A binder for this GRF-type domain-containing protein from Solanum must cover a largely helical surface where hydrophobic side chains lie close to charged ones. It has to bury the former without leaving the latter short of water or a partner. All structures and changes in binding described here are computed, and none has been checked by experiment.

Target sequence: MRSINLTNLCIEEDDYTTKKKVYCNHGLVVRLKTSWTSNNPGKRYWSCPYYGGPRSCNFWCWKDKENIDPRSKFVIPKLIQKLGELENIVESSQTSALHLNWLRLLKKLTSWEISNKMMIV

The starting design is a 66-residue, two-helix minibinder: MSKEEILEKIYEVADKVVKMVRKLYKRLKKVAKKEGKSSEEFKKIKKRIRTLIKIFIILIEIAVNA

The two are predicted to dock like this:
Amino acid sequence: MRSINLTNLCIEEDDYTTKKKVYCNHGLVVRLKTSWTSNNPGKRYWSCPYYGGPRSCNFWCWKDKENIDPRSKFVIPKLIQKLGELENIVESSQTSALHLNWLRLLKKLTSWEISNKMMIV
Amino acid sequence: MSKEEILEKIYEVADKVVKMVRKLYKRLKKVAKKEGKSSEEFKKIKKRIRTLIKIFIILIEIAVNA
């Protein structure tokens, strides 16, 4: 089973259609990624594809510049931890959509209200 | 709803999703022993688990954007 690439999580399609491409100092086009560190959960950034290694040009640029509120720093890492636990349980699960629980959970979350709030932002 | 209220509801729902996946996983293991991993019941349960994980990912997305 392939692991979920968390750096692609929470990246909207329109984030790829911005007016200008971003380049690292090697001249490579870099894609937008999401951080899941405890200090910056959910913040988006661009970085050199080789960041952290000997070939890195050390390019790093936060798209989201605001500090993350304390409640988000508490809740979101726990959600990521729980996701990791679920992935370990279903190591090779590649099976497609199941209908009922998906719709119920969205409705219970008052998903219409939350979705509208997110769309307005 | 305030951001704090949204995060609280997301955490509550996330906990329920984890519990549902754990129950389905126990059933999946039993079906694998009795009917095999190629059975339709095994495939059906595995499909439900994967959908619940997709829902969990959506909860994370909502939490980030709250």
């Amino acid at each position: 089973m392939r692991s979920i690439n968390l750096t692609n999580l929470c990246i909207e399609e329109d984030d790829y259609t911005t007016k200008k491409k971003v380049y690292c100092n090697h001249g490579l086009v870099v894609r937008l990624k999401t951080s899941w560190t405890s200090n910056n959960p959910g913040k988006r950034y661009w970085s050199c594809p080789y960041y952290g290694g000997p070939r890195s040009c050390n390019f790093w640029c936060w798209k989201d510049k605001e500090n993350i509120d304390p409640r988000s720093k508490f809740v979101i890492p726990k959600l990521i931890q729980k996701l990791g636990e679920l992935e370990n349980i279903v190591e090779s699960s590649q099976t497609s959509a199941l209908h009922l629980n998906w719709l119920r959970l969205l409705k219970k979350l008052t998903s219409w209200e939350i979705s509208n709030k997110m769309m307005i932002v | 709803m305030s951001k704090e209220e949204i995060l609280e509801k997301i955490y509550e729902v996330a906990d329920k999703v984890v519990k549902m996946v754990r129950k389905l996983y126990k059933r999946l293991k039993k079906v694998a022993k009795k009917e095999g991993k190629s059975s339709e019941e095994f495939k059906k349960i595995k499909k439900r688990i994967r959908t619940l994980i997709k829902i969990f990912i959506i909860l994370i997305e909502i939490a980030v954007n709250a």

Every mutation is in the binder, and each candidate is compared with the working design, the best found up to that point.

## Candidate 1: Ala14Val + Lys46Phe

Predicted affinity is much lower, and no reliable complex emerges. Ala14 in helix 1 only grazes target Leu79, while Lys46 in helix 2 rests against target Ser93. Valine may crowd the first site, or phenylalanine may suit its polar neighbor poorly.

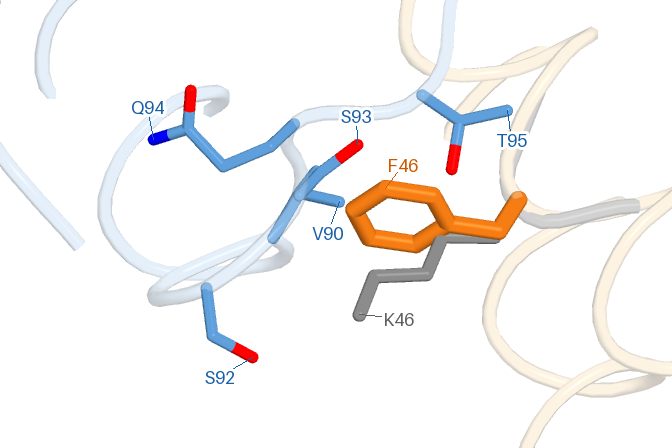
Lys46Phe near target Ser93 and Gln94, with the old side chain gray, the new one orange and target residues blue. Throughout, dashed lines are the polar contacts of just the one model drawn; the text goes by what most predictions agree on, which may be fewer bonds.

## Candidate 2: Ile49Lys + Ile55Met

The calculation strongly disfavors this pair and finds no convincing binding mode. In helix 2, Ile49 lightly touches target Val90, and Ile55 packs against target Trp102 and Leu105. A charge and a more flexible chain could each weaken this hydrophobic contact.

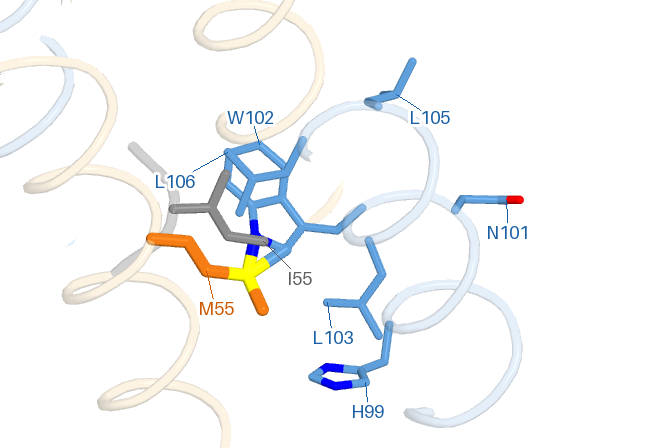
Ile55Met near target Trp102 and Leu105.

## Candidate 3: Ile53Phe + Ile62Trp

Predicted affinity rises. Phe53 keeps the isoleucine's contacts with target Leu86 and Val90 and also reaches Glu87, while position 62 gives up target Met118 and finds no steady partner. Elsewhere, binder Asp15 gains a salt bridge to target Lys82. Fuller packing by Phe53 is a plausible cause, though it is not tested alone. Both mutations enter the working design.

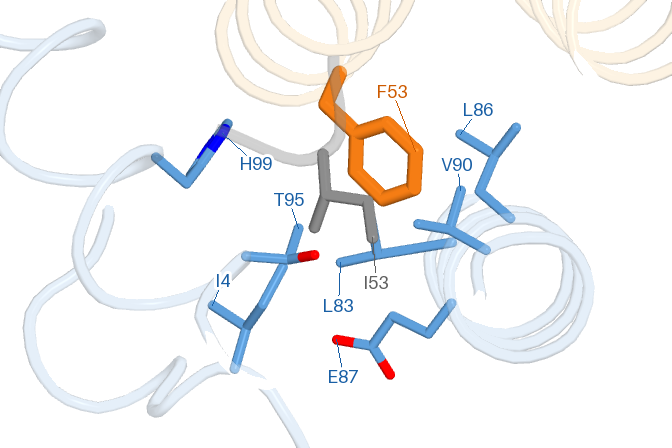
Ile53Phe near target Leu86, Glu87 and Val90.

## Candidate 4: Glu8Met + Arg50Ile + Ile58Gln + Ile60Val

These mutations are expected to reduce affinity greatly. The binder shifts, and Met8 touches target Arg71 without the former salt bridge. Ile60 contacts target Leu9, Trp36, Ile80 and Leu83, but valine keeps only Trp36. Ile50 gains target Trp102 and Leu105, apparently too little compensation, and position 58 has no steady contact either way.

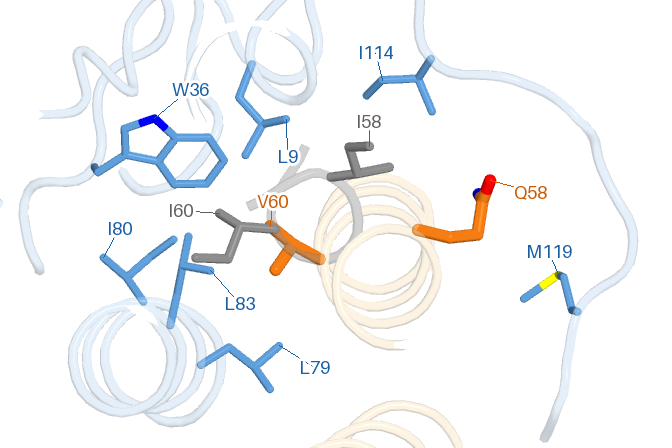
Ile60Val and Ile58Gln, with target Leu9, Trp36, Ile80 and Leu83.

## Candidate 5: Lys3His + Ile10Arg

Predicted affinity falls sharply, leaving the binder's placement uncertain. Lys3, at the start of helix 1, forms a salt bridge with target Asp69 that a mostly neutral histidine is unlikely to preserve. Arginine also puts a charge where Ile10 brushes target Leu79.

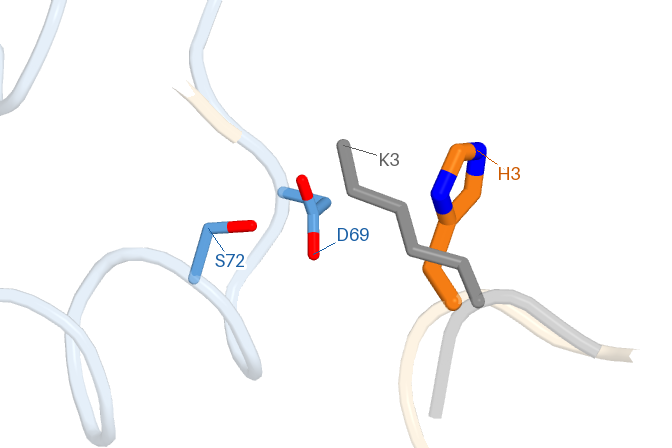
Lys3His near target Asp69 and Ser72.

## Candidate 6: Tyr25Val + Arg50His + Leu59Phe + Ala63Tyr

The predicted effect is strongly negative, with no dependable complex. Tyr25 lies against target Ile89 and Val90 and hydrogen-bonds to Glu91, a reach valine lacks. Tyrosine may also be too large where Ala63 skims target Ile76 and Leu79. Arg50 and Leu59 have no steady contacts to lose.

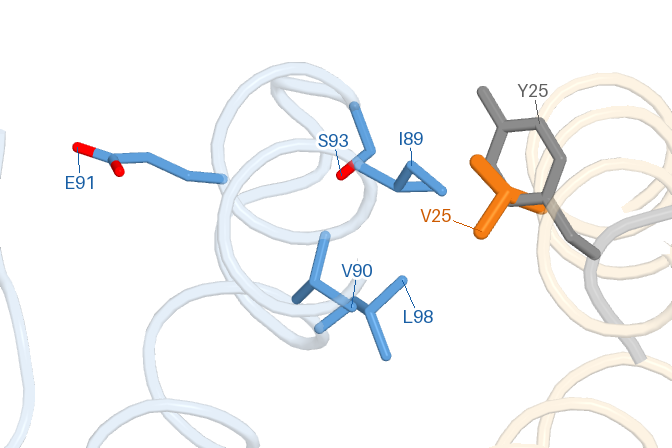
Tyr25Val near target Ile89, Val90 and Glu91.

## Candidate 7: Ile60Val

Predicted affinity is far lower with this mutation alone. As in candidate 4, the binder shifts and position 60 loses target Leu9, Ile80 and Leu83, retaining only Trp36. Valine is just one carbon smaller, which suggests that this hydrophobic pocket needs the full length of isoleucine.

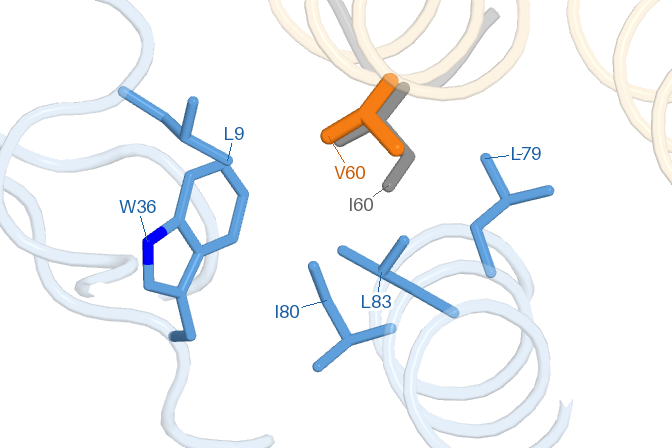
Ile60Val among target Leu9, Trp36, Ile80 and Leu83.

## Candidate 8: Val64Trp

This substitution is heavily disfavored by the calculation, which cannot place the binder reliably. Val64, near the end of helix 2, fits against target Cys10, Trp36 and Gly42. The much larger indole ring probably has no room there.

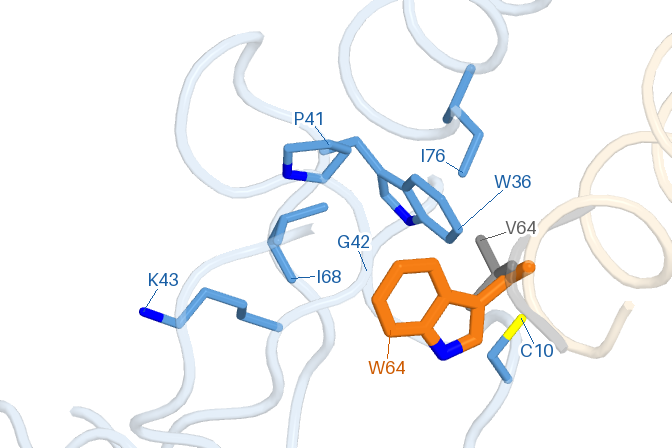
Val64Trp near target Cys10, Trp36 and Gly42.

## Candidate 9: Glu61Lys

The charge reversal is expected to enhance affinity. Lys61 retains the glutamate's packing against target Leu9 and Cys10 and adds hydrogen bonds to target Ser115 and the Leu109 backbone. Unlike glutamate, lysine can donate to a backbone carbonyl. The binder also shifts, bringing its Lys54 and Ile57 onto target Leu109, so repacking may contribute. Lys61 is carried forward.

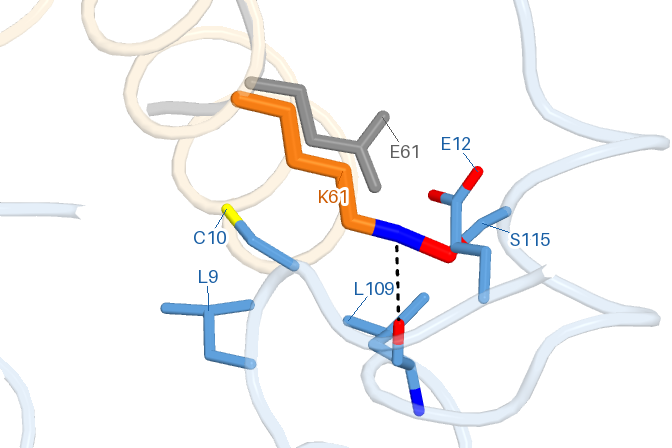
Glu61Lys with target Leu9, Cys10, Leu109 and Ser115.

## Candidate 10: Glu4Leu + Tyr11Lys + Arg50Ile + Lys54Thr

Predicted affinity falls steeply, and no clear binding mode remains. Tyr11 lies against target Val75, Lys78 and Lys82, where another lysine could be repelled. Threonine probably cannot match the reach of Lys54 to target Leu105, Leu109 and Met118. Contacts of Glu4 with target Arg71, and of Arg50 with target Trp102 and Leu105, are also at stake.

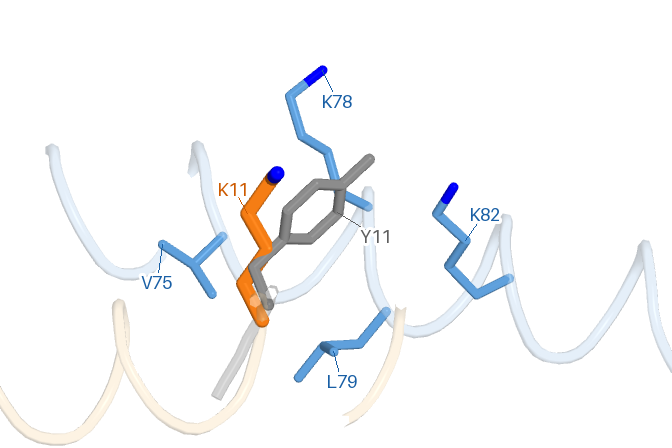
Tyr11Lys near target Val75, Lys78 and Lys82.

## Candidate 11: Asp15Glu + Phe42Leu + Phe56Arg + Trp62Phe

Here the predicted effect is markedly negative, and the complex is poorly defined. Phe56 sits among target Leu79, Lys82, Leu83 and Leu86, a costly place to bury arginine. The other changes are chemically milder, affecting the Asp15 salt bridge to target Lys82, Phe42 packing on target Leu98, and a marginal Trp62 contact.

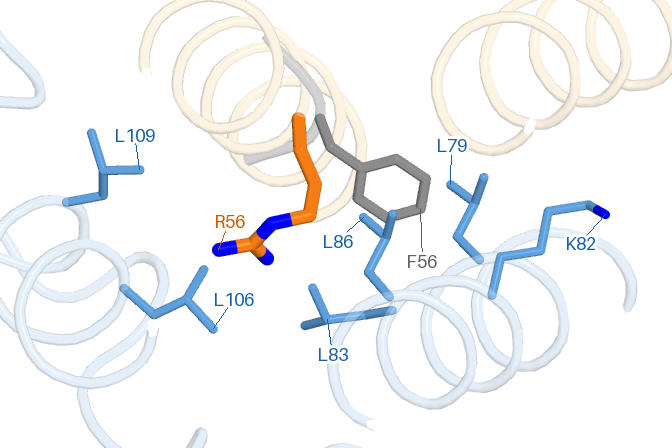
Phe56Arg among target Leu79, Lys82, Leu83 and Leu86.

## Candidate 12: Lys3Arg + Glu4Arg + Leu7Ile + Ala14Met

The calculation strongly disfavors this set and yields no trustworthy placement. Glu4 and Leu7 both touch target Arg71, so Arg4 may bring like charges together. Arg3 could in principle keep the salt bridge to target Asp69, while Met14 adds bulk near target Leu79 and Lys82.

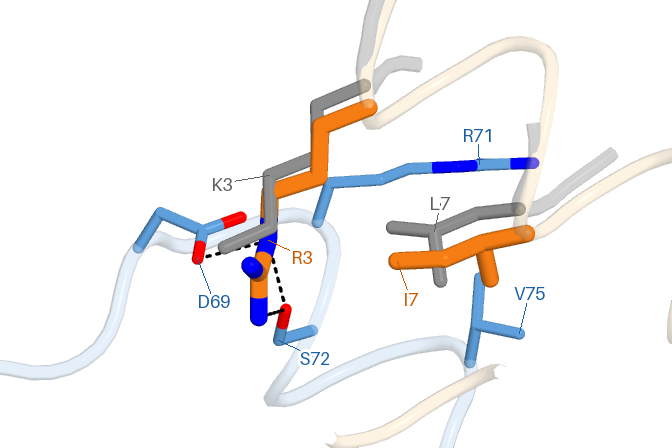
Leu7Ile and Lys3Arg near target Asp69, Arg71 and Val75.

## Candidate 13: Glu4Gln + Leu7Glu + Ala14Val + Val21Ile

Predicted affinity is much lower, without a credible complex. Glutamate replaces a leucine that covers target Val75, and Gln4 removes a negative charge beside target Arg71. Positions 14 and 21 grow near target Leu79 and Leu86, respectively. Any of these could disturb the seating of helix 1.

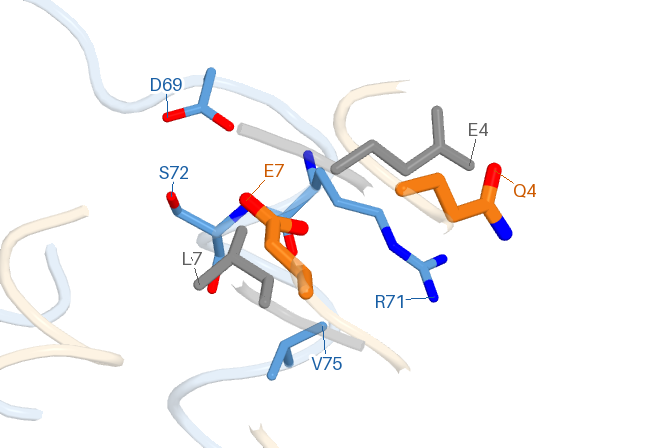
Leu7Glu and Glu4Gln near target Arg71, Ser72 and Val75.

## Candidate 14: Tyr11Trp + Tyr25Phe + Lys29Asn + Ile60Trp

A large fall in affinity is predicted, and the binder finds no settled position. Tryptophan may overfill the Ile60 pocket or fit poorly where Tyr11 meets target Lys78 and Lys82. Phe25 lacks the hydroxyl for the hydrogen bond that Tyr25 now makes to target Thr95. Lys29 has no steady partner.

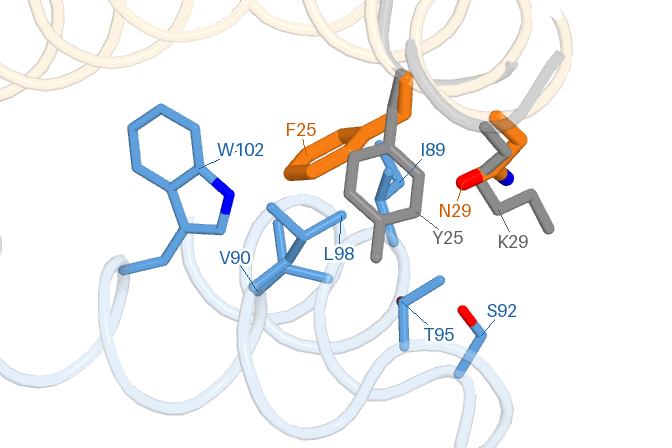
Tyr25Phe and Lys29Asn, with target Ile89, Thr95 and Leu98.

## Candidate 15: Tyr11Asp + Arg50Glu + Lys54Arg + Asn65Arg

Predicted affinity is higher. Asp11 keeps contact with target Val75 and trades the tyrosine's packing on two lysines for a salt bridge to target Lys78. Glu50 still packs against target Trp102 and Leu105 and adds a hydrogen bond to Trp102. Arg54 retains only target Leu109, and position 65 remains without a steady contact. The new polar pairings may explain the gain, though neither is isolated. All four mutations join the working design.

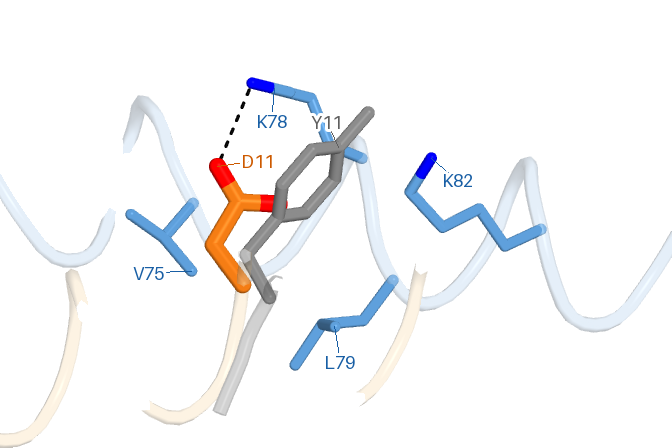
Tyr11Asp near target Val75, Lys78 and Lys82.

## Candidate 16: Asp11His + Ala14Trp + Leu28Ala + Phe56Gly

This combination is expected to reduce affinity severely and gives no reliable complex. It removes the acid paired with target Lys78, trims Leu28 where it meets target Trp102, and adds bulk near target Leu79. Glycine also strips away the Phe56 ring and may destabilize helix 2.

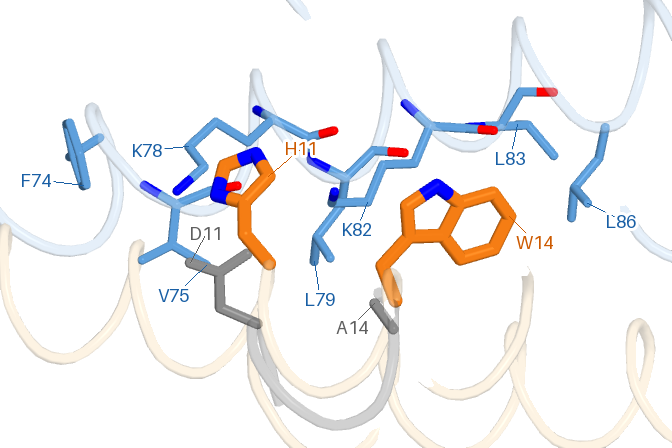
Asp11His and Ala14Trp near target Lys78, Leu79 and Lys82.

## The resulting design

Candidate 15 is the best overall, with a confidently modelled interface and far higher predicted affinity than the start. It carries Tyr11Asp + Arg50Glu + Ile53Phe + Lys54Arg + Glu61Lys + Ile62Trp + Asn65Arg.

Final sequence: MSKEEILEKIDEVADKVVKMVRKLYKRLKKVAKKEGKSSEEFKKIKKRIETLFRIFIILIKWAVRA

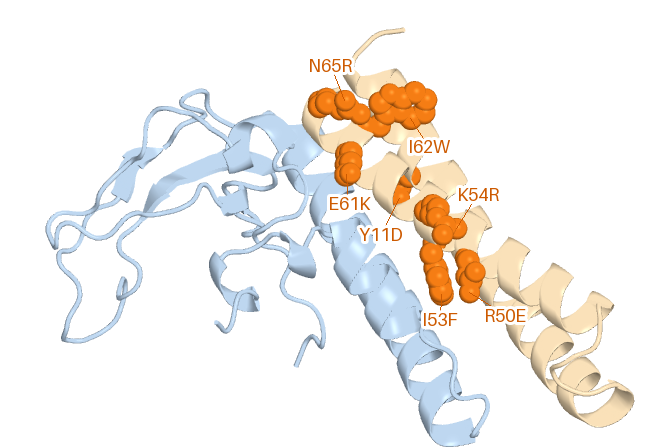
The final complex, with the target pale blue, the binder pale orange and side chains that differ from the start as orange spheres.

The predictions favor a closely fitted hydrophobic core on helix 2. Binder Phe53 and Phe56 cover the target surface running from Leu79 to Val90, Ile60 fills the pocket by target Trp36, and compact Val64 lies against target Gly42. On helix 1, Tyr25 and Leu28 extend the packing to target Trp102.

Around this core, the calculation favors complementary charges: binder Glu8, Asp11 and Asp15 face target Arg71, Lys78 and Lys82, while binder Lys3 and Arg22 meet target Asp69 and Glu85. Glu50 offers target Trp102 a hydrogen bond. Lysine is favored over glutamate at position 61, although its hydrogen bonds do not persist in the final model.

The clearest changes to avoid, each tested alone, are shortening Ile60 to valine and enlarging Val64 to tryptophan. Evidence from combined mutations also argues, less firmly, against enlarging Ala14, replacing Phe56 with a charged or tiny residue, and placing positive charge opposite the target's basic side chains.